Nanobody mutations against a CesT family protein

The target was a Tir chaperone protein (CesT) family protein from Comamonadaceae, possibly a single domain of it.

Target sequence: MASLNHAGFAGYALRARLDPGAPRADGSVALVFDGNMHVLLHPAGRGDIVLEAQVRALPIASLLADDAIMDALAVAGQRPPLDADYLVLSPDEDRLMLQLRVGAAASADEFEVALGRFLDSLTSWRAHFRVL

Starting nanobody (VHH), numbered sequentially: QVQLVETGGGLVQPGGSLRLSCTASGFTLSNYANTWYRQAPGKQRELVAVIFSGSGKTNYTDSVRGRFTISRDNTKNMVYLQMNSLKPEDTAVYYCNVLLSSSWGQGTQVTVSS

Folding the sequences together gives this model.
Amino acid sequence: MASLNHAGFAGYALRARLDPGAPRADGSVALVFDGNMHVLLHPAGRGDIVLEAQVRALPIASLLADDAIMDALAVAGQRPPLDADYLVLSPDEDRLMLQLRVGAAASADEFEVALGRFLDSLTSWRAHFRVL
Amino acid sequence: QVQLVETGGGLVQPGGSLRLSCTASGFTLSNYANTWYRQAPGKQRELVAVIFSGSGKTNYTDSVRGRFTISRDNTKNMVYLQMNSLKPEDTAVYYCNVLLSSSWGQGTQVTVSS
């Protein structure tokens, strides 16, 4: 089983009294914040973690999906260059996702800061698309 | 780390053509959407074109539709922007990007002037 072996996350989880559930079959762990912010933590190469959450579902009609993606790309191009998160398409291309990679060497404090920024960014993107 | 290098810019007369190239190291471009942006002096960076992962479907901003073509060569891990019928308003520094990375290359200058 791929494992989420990240000292910063382990330290953060202990400090926050967070009891993450059993890892999923792919080694990822799901967390829920504020009742509706579902974040997957994926093990990544060299002990890194990738945070991932859904921004929105894309419309089934391809022209409307293309418009939503073009709007997101235009907005993202205007963001400050220091933002580390990024938008991706889900593998089946039916969802717009937000990702952030957290390095293996991140401390518990650094992990907590990265997670907070990730959740703020997720909230901002969801507000842009008027989704909950 | 993703490193992006843009090449192919230059000075061209109106109506002319240029082909821009983008290479990325440490990353496979075809796994994700690839984009071209441009930024003129004193303006915000604007999206120009996108080529989507998997299908290779493309899309463009209205000001370049029909004149610019984005393409990808997966065997060379390269993305291109063919720019035809160039106009003075196309003058800008052009940037490629992958996954909307917060890392930007130096860009390549395109100047369209008589």

All structures and binding effects were predicted by computation, and none was measured.

Trial 1. Lys57→Leu in CDR2 was predicted to bind worse than the parent sequence. The lysine had lain against Asp66 on a target helix and formed a salt bridge with it. Leucine cannot pair with a carboxylate, which may explain why the variant could not be placed reliably.

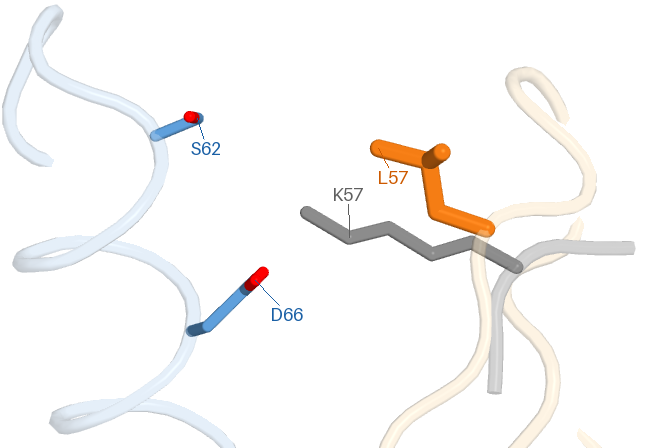
Lys57→Leu beside target Ser62 and Asp66, with the old side chain gray, the new one orange and target residues blue. Here and below, any dashes link polar atoms that lie close in one sampled model; only those that persist from model to model count as bonds in the text.

Trial 2. Tyr32→Phe in CDR1 left the modelled interface essentially unchanged and was not kept. The tyrosine had rested on target Val88, whereas phenylalanine found no stable partner. Framework Trp104 gained contact with target Pro81, possibly offsetting the loss.

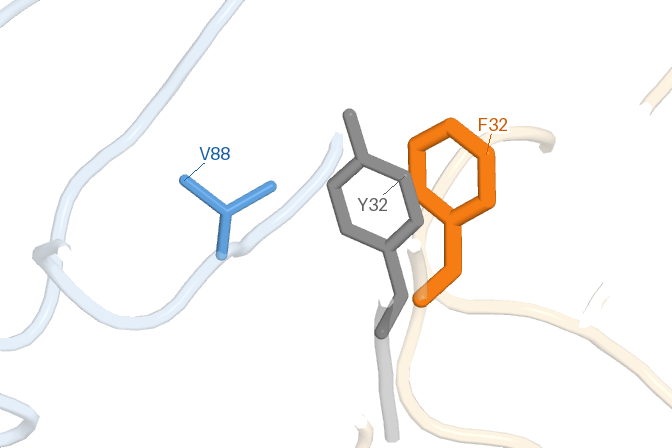
Tyr32→Phe with target Val88.

Trial 3. With Asn59→Trp in CDR2, the modelled interface deteriorated. Asparagine had sat against Met70 on the target helix, but the variant had no dependable binding position. The rigid indole may have been too bulky there.

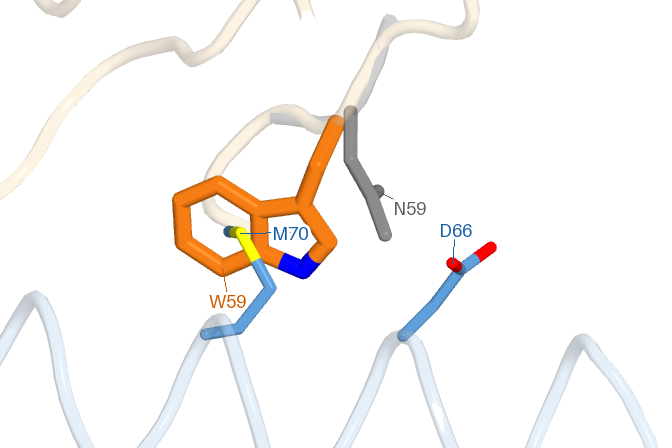
Asn59→Trp, laid onto the earlier pose, with target Asp66 and Met70.

Trial 4. Phe52→Pro in CDR2 scored below the parent sequence. The phenyl ring had covered target Ile69, and the placement of the variant was uncertain. Proline probably lacked the reach for this hydrophobic contact and may also have distorted the backbone.

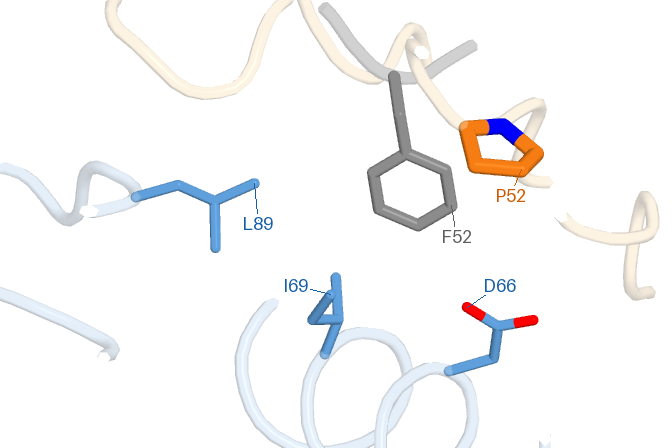
Phe52→Pro with target Asp66, Ile69 and Leu89.

Trial 5. Leu100→Gly in CDR3 improved the modelled interface and became the parent sequence. Leucine had contacted target Leu73 and Leu87, while glycine only grazed Tyr86 and Leu87. The neighbouring binder residue, Leu99, now reached target Val88. Removing a side chain may have let CDR3 settle more comfortably beside the target strand spanning Tyr86 to Leu89.

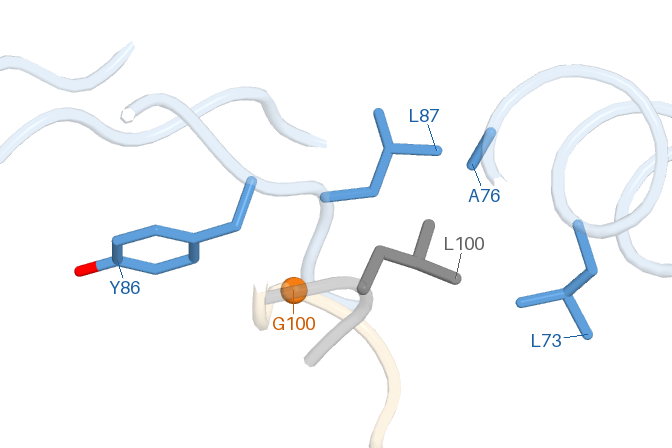
Leu100→Gly with target Leu73, Ala76, Tyr86 and Leu87.

Trial 6. Ser101→Tyr in CDR3 scored level with the parent sequence and was not retained. Serine had only brushed target Tyr86, and tyrosine made similarly faint contact with Asp85. The position appeared peripheral, with room for a ring but little to gain from one.

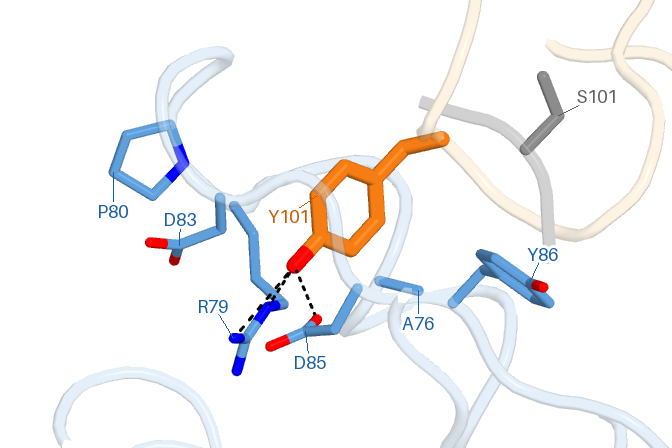
Ser101→Tyr with target Ala76, Arg79, Pro80, Asp83, Asp85 and Tyr86.

Trial 7. Val50→Ile in CDR2 was predicted to bind far worse. Valine had fitted against Met70 and Leu73 on the target helix, and no reliable complex emerged for isoleucine. Both side chains are hydrophobic and branched, so the result suggested a snug site with no space for an extra carbon.

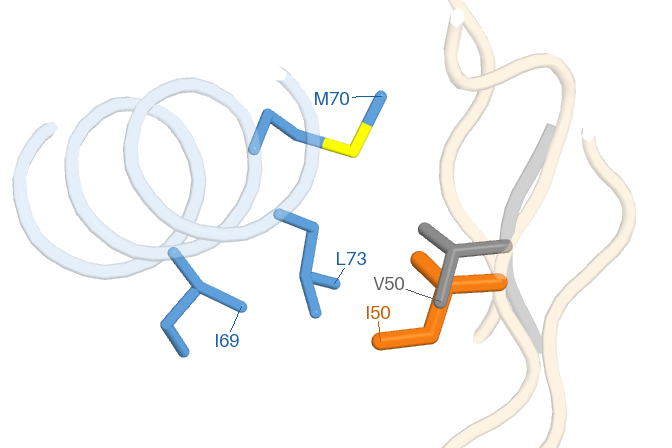
Val50→Ile with target Ile69, Met70 and Leu73.

Trial 8. Lys57→Leu, repeated in the Gly100 background, scored far below the parent sequence. The CDR2 lysine's salt bridge to target Asp66 was again removed, and the binding position again became uncertain. The CDR3 change evidently did not compensate for the missing charge pair.

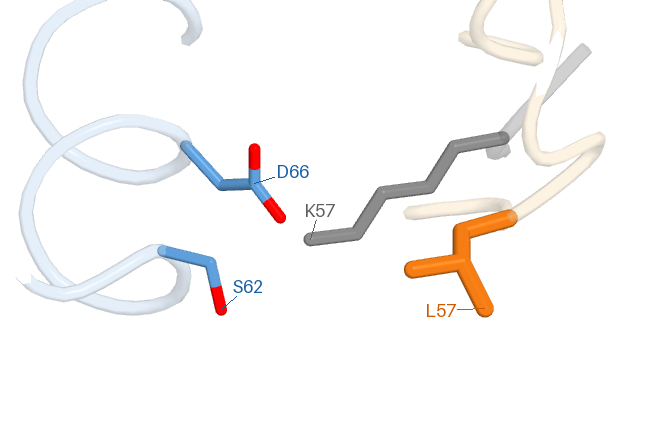
Lys57→Leu with target Ser62 and Asp66.

Trial 9. The modelled interface deteriorated with Leu99→Lys in CDR3. Leucine had lain among target Leu73, Leu87 and Val88, whereas the lysine variant could not be positioned with confidence. Burying a charge in this nonpolar patch was probably unfavorable.

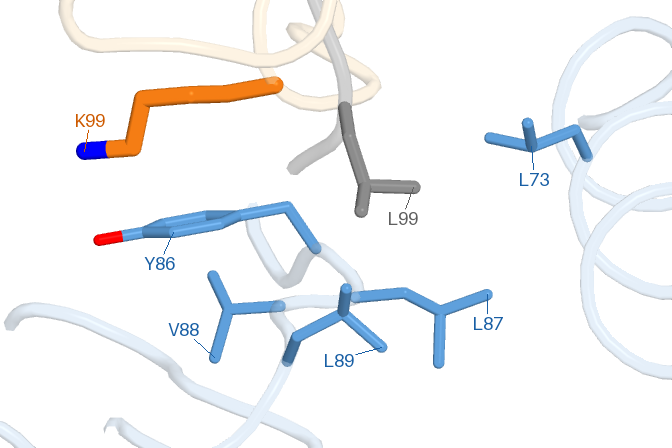
Leu99→Lys with target Leu73, Tyr86, Leu87, Val88 and Leu89.

Trial 10. Lys57→Thr in CDR2 was predicted to bind worse. The short, neutral threonine only skimmed target Asp66 and could not replace the salt bridge. Together with the leucine results, this suggested that the position needed length and positive charge, and that polarity alone was insufficient.

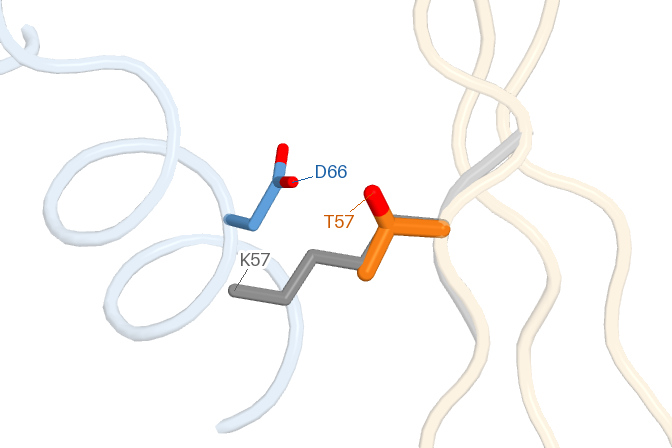
Lys57→Thr with target Asp66, the old binder laid onto the new pose.

Trial 11. Tyr32→Thr in CDR1 and Gly100→Phe in CDR3 together scored below the parent sequence. Neither tyrosine nor threonine at position 32 held a steady contact in this background. Phenylalanine reached well beyond glycine, to target Ala72, Leu73, Ala76, Tyr86, Leu87 and Val88, but binder Val50 lost target Met70. The ring may have displaced the nanobody despite its broad contacts, although the two mutations were not separated.

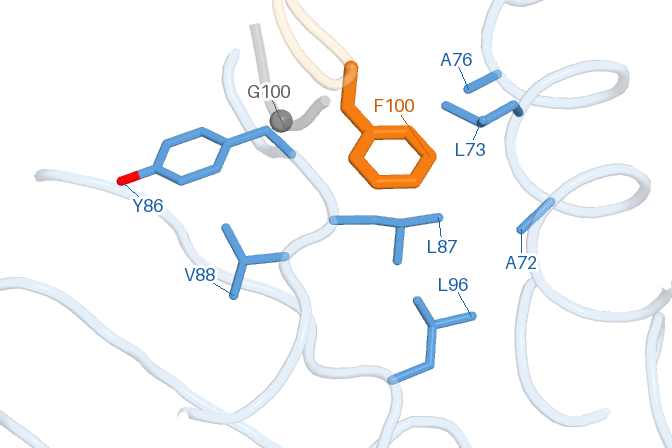
Gly100→Phe with target Ala72, Leu73, Ala76, Tyr86, Leu87, Val88 and Leu96.

Trial 12. Asn59→Arg in CDR2 made no appreciable difference to predicted binding and was set aside. Arginine kept the contact with target Met70 and added a salt bridge to Asp66, while framework Gln44 lost its hydrogen bond to target Gln78. The flexible side chain seemed to fit where tryptophan had not, but may have added little because binder Lys57 already paired with Asp66.

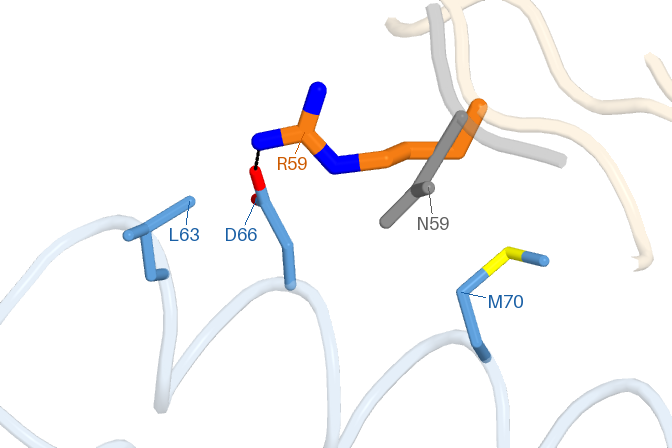
Asn59→Arg with target Leu63, Asp66 and Met70.

Trial 13. Phe52→Leu in CDR2 with Gly100→Asn in CDR3 scored about the same as the parent sequence, and neither was kept. Leucine preserved the contact with target Ile69. Asparagine lay against target Ala76, Tyr86 and Leu87 and hydrogen-bonded to the Leu87 backbone. Hydrogen bonds also appeared from the binder's Gly54 backbone to target Glu93 and from its Lys57 to target Ser62, but binder Val50 lost target Met70. These changes may have cancelled out.

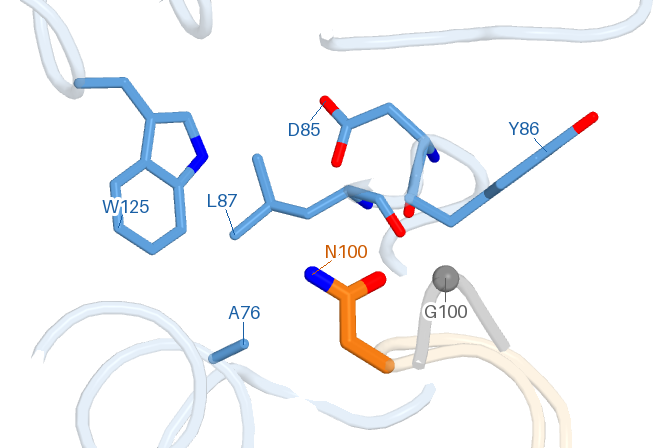
Gly100→Asn with target Ala76, Asp85, Tyr86, Leu87 and Trp125.

Trial 14. Predicted binding was about unchanged by Leu99→Pro in CDR3, and the parent sequence stayed. Proline retained target Leu73 but gave up Leu87 and Val88. Binder Phe52 gained target Leu89, while binder Ser102 lost its hydrogen bond to the target Asp83 backbone. The leucine's wider contacts thus appeared dispensable.

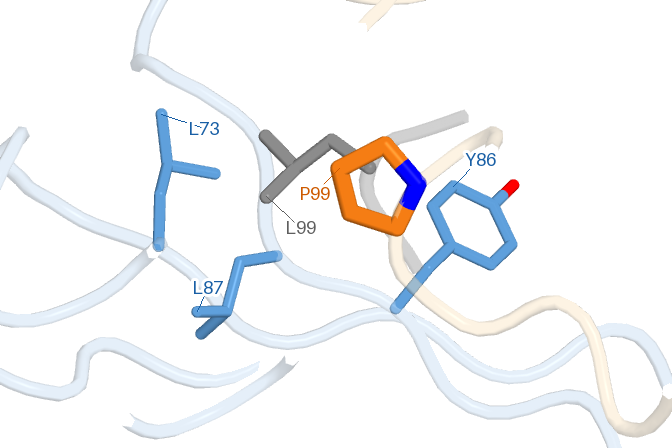
Leu99→Pro with target Leu73, Tyr86 and Leu87, the old binder laid onto the new pose.

Trial 15. Leu99→Gly in CDR3 was predicted to bind better and was carried forward. The side-chain contacts with target Leu73, Leu87 and Val88 gave way to a backbone-to-backbone hydrogen bond with Leu87. Binder Tyr32 also met target Tyr86, the binder Ser55 backbone bonded to target Glu93, and binder Ser102 reached target Pro81. Glycine probably let the main chain approach the target strand, with an amide hydrogen available that proline lacks.

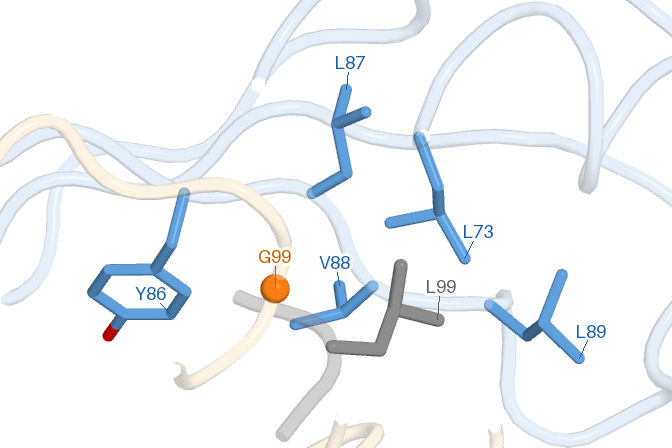
Leu99→Gly with target Leu73, Tyr86, Leu87, Val88 and Leu89.

Trial 16. Ser102→Ile in CDR3 scored on a par with the parent sequence and was not adopted. Serine had contacted Pro81 and Asp83 in a target loop and hydrogen-bonded to the backbone at Pro80 and Asp83. Isoleucine rested on Ala84 instead. The backbone of framework Arg45 gained a hydrogen bond to target Gln78, and that of binder Ser55 lost its bond to target Glu93. This edge appeared to tolerate polar or nonpolar contacts.

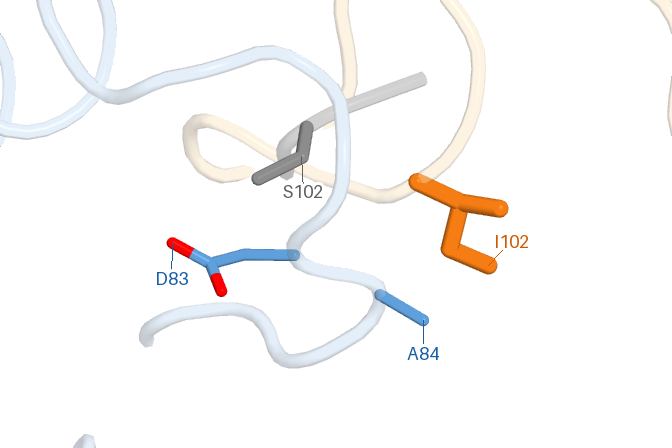
Ser102→Ile with target Asp83 and Ala84, the old binder laid onto the new pose.

Trial 17. Ser55→Asp in CDR2 caused the modelled interface to deteriorate. The serine backbone had hydrogen-bonded to target Glu93, whereas aspartate made no lasting contact. That bond had been lost without penalty in trial 16, so repulsion between the carboxylates was the likelier cause.

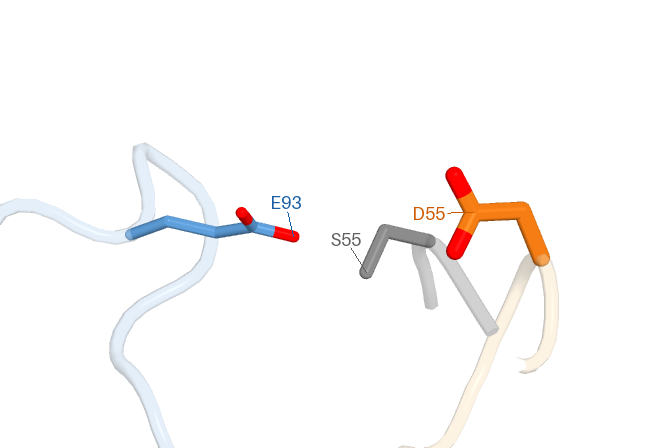
Ser55→Asp with target Glu93.

Trial 18. Ala33→Met in CDR1 and Phe52→Met in CDR2 together scored far above the parent sequence, and both were kept. Alanine had made no steady contact, whereas Met33 reached target Leu73, Leu87, Val88 and Leu89. Met52 retained target Ile69 and added Leu89. The flexible methionines probably filled the hydrophobic space between helix and strand, though neither was tested alone. The hydrogen bonds from binder Gly54 to target Glu93 and from binder Lys57 to target Ser62 also returned, but these had brought no net gain in trial 13.

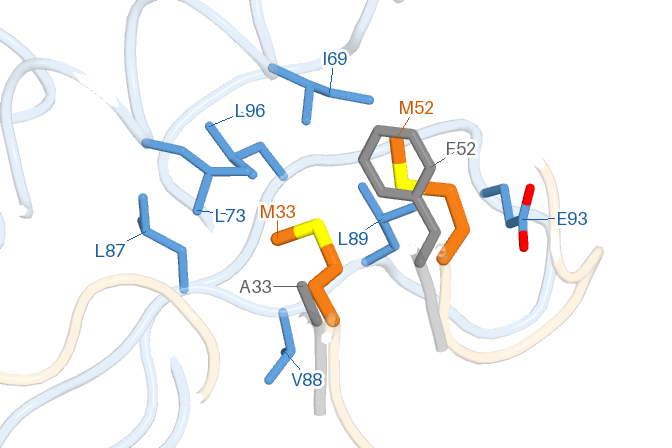
Ala33→Met and Phe52→Met with target Ile69, Leu73, Leu87, Val88, Leu89, Glu93 and Leu96.

The best design combined Ala33→Met, Phe52→Met, Leu99→Gly and Leu100→Gly. Its interface was modelled with confidence, and it was predicted to bind far better than the starting nanobody.

Final sequence: QVQLVETGGGLVQPGGSLRLSCTASGFTLSNYMNTWYRQAPGKQRELVAVIMSGSGKTNYTDSVRGRFTISRDNTKNMVYLQMNSLKPEDTAVYYCNVGGSSSWGQGTQVTVSS

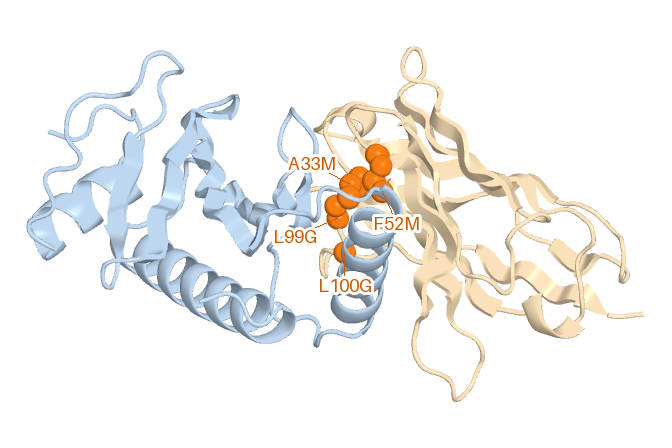
The final complex, with the target pale blue, the binder pale orange and side chains differing from the start as orange spheres.

Overall, the predictions favored hydrophobic coverage of the target's helix (Ile69, Met70, Leu73) and adjacent strand (Leu87 to Leu89). The binder supplied this through flexible methionines at 33 and 52 and a compact valine at 50, with Thr35, Tyr37 and Leu47 also lying against the helix. In CDR3 they favored glycine at 99 and 100, whose backbones hydrogen-bonded to target Leu87 and Arg79, respectively. At the polar rim they favored lysine at binder position 57 for target Asp66, and neutral residues at 54 and 55 offering backbone hydrogen bonds to target Glu93. Binder positions 101 and 102 were permissive.

The predictions argued against removing the positive charge at binder position 57, enlarging 50, or placing proline at 52, aspartate at 55, tryptophan at 59 or lysine at 99. Bulk at 100 also appeared unfavorable, even when it added contacts.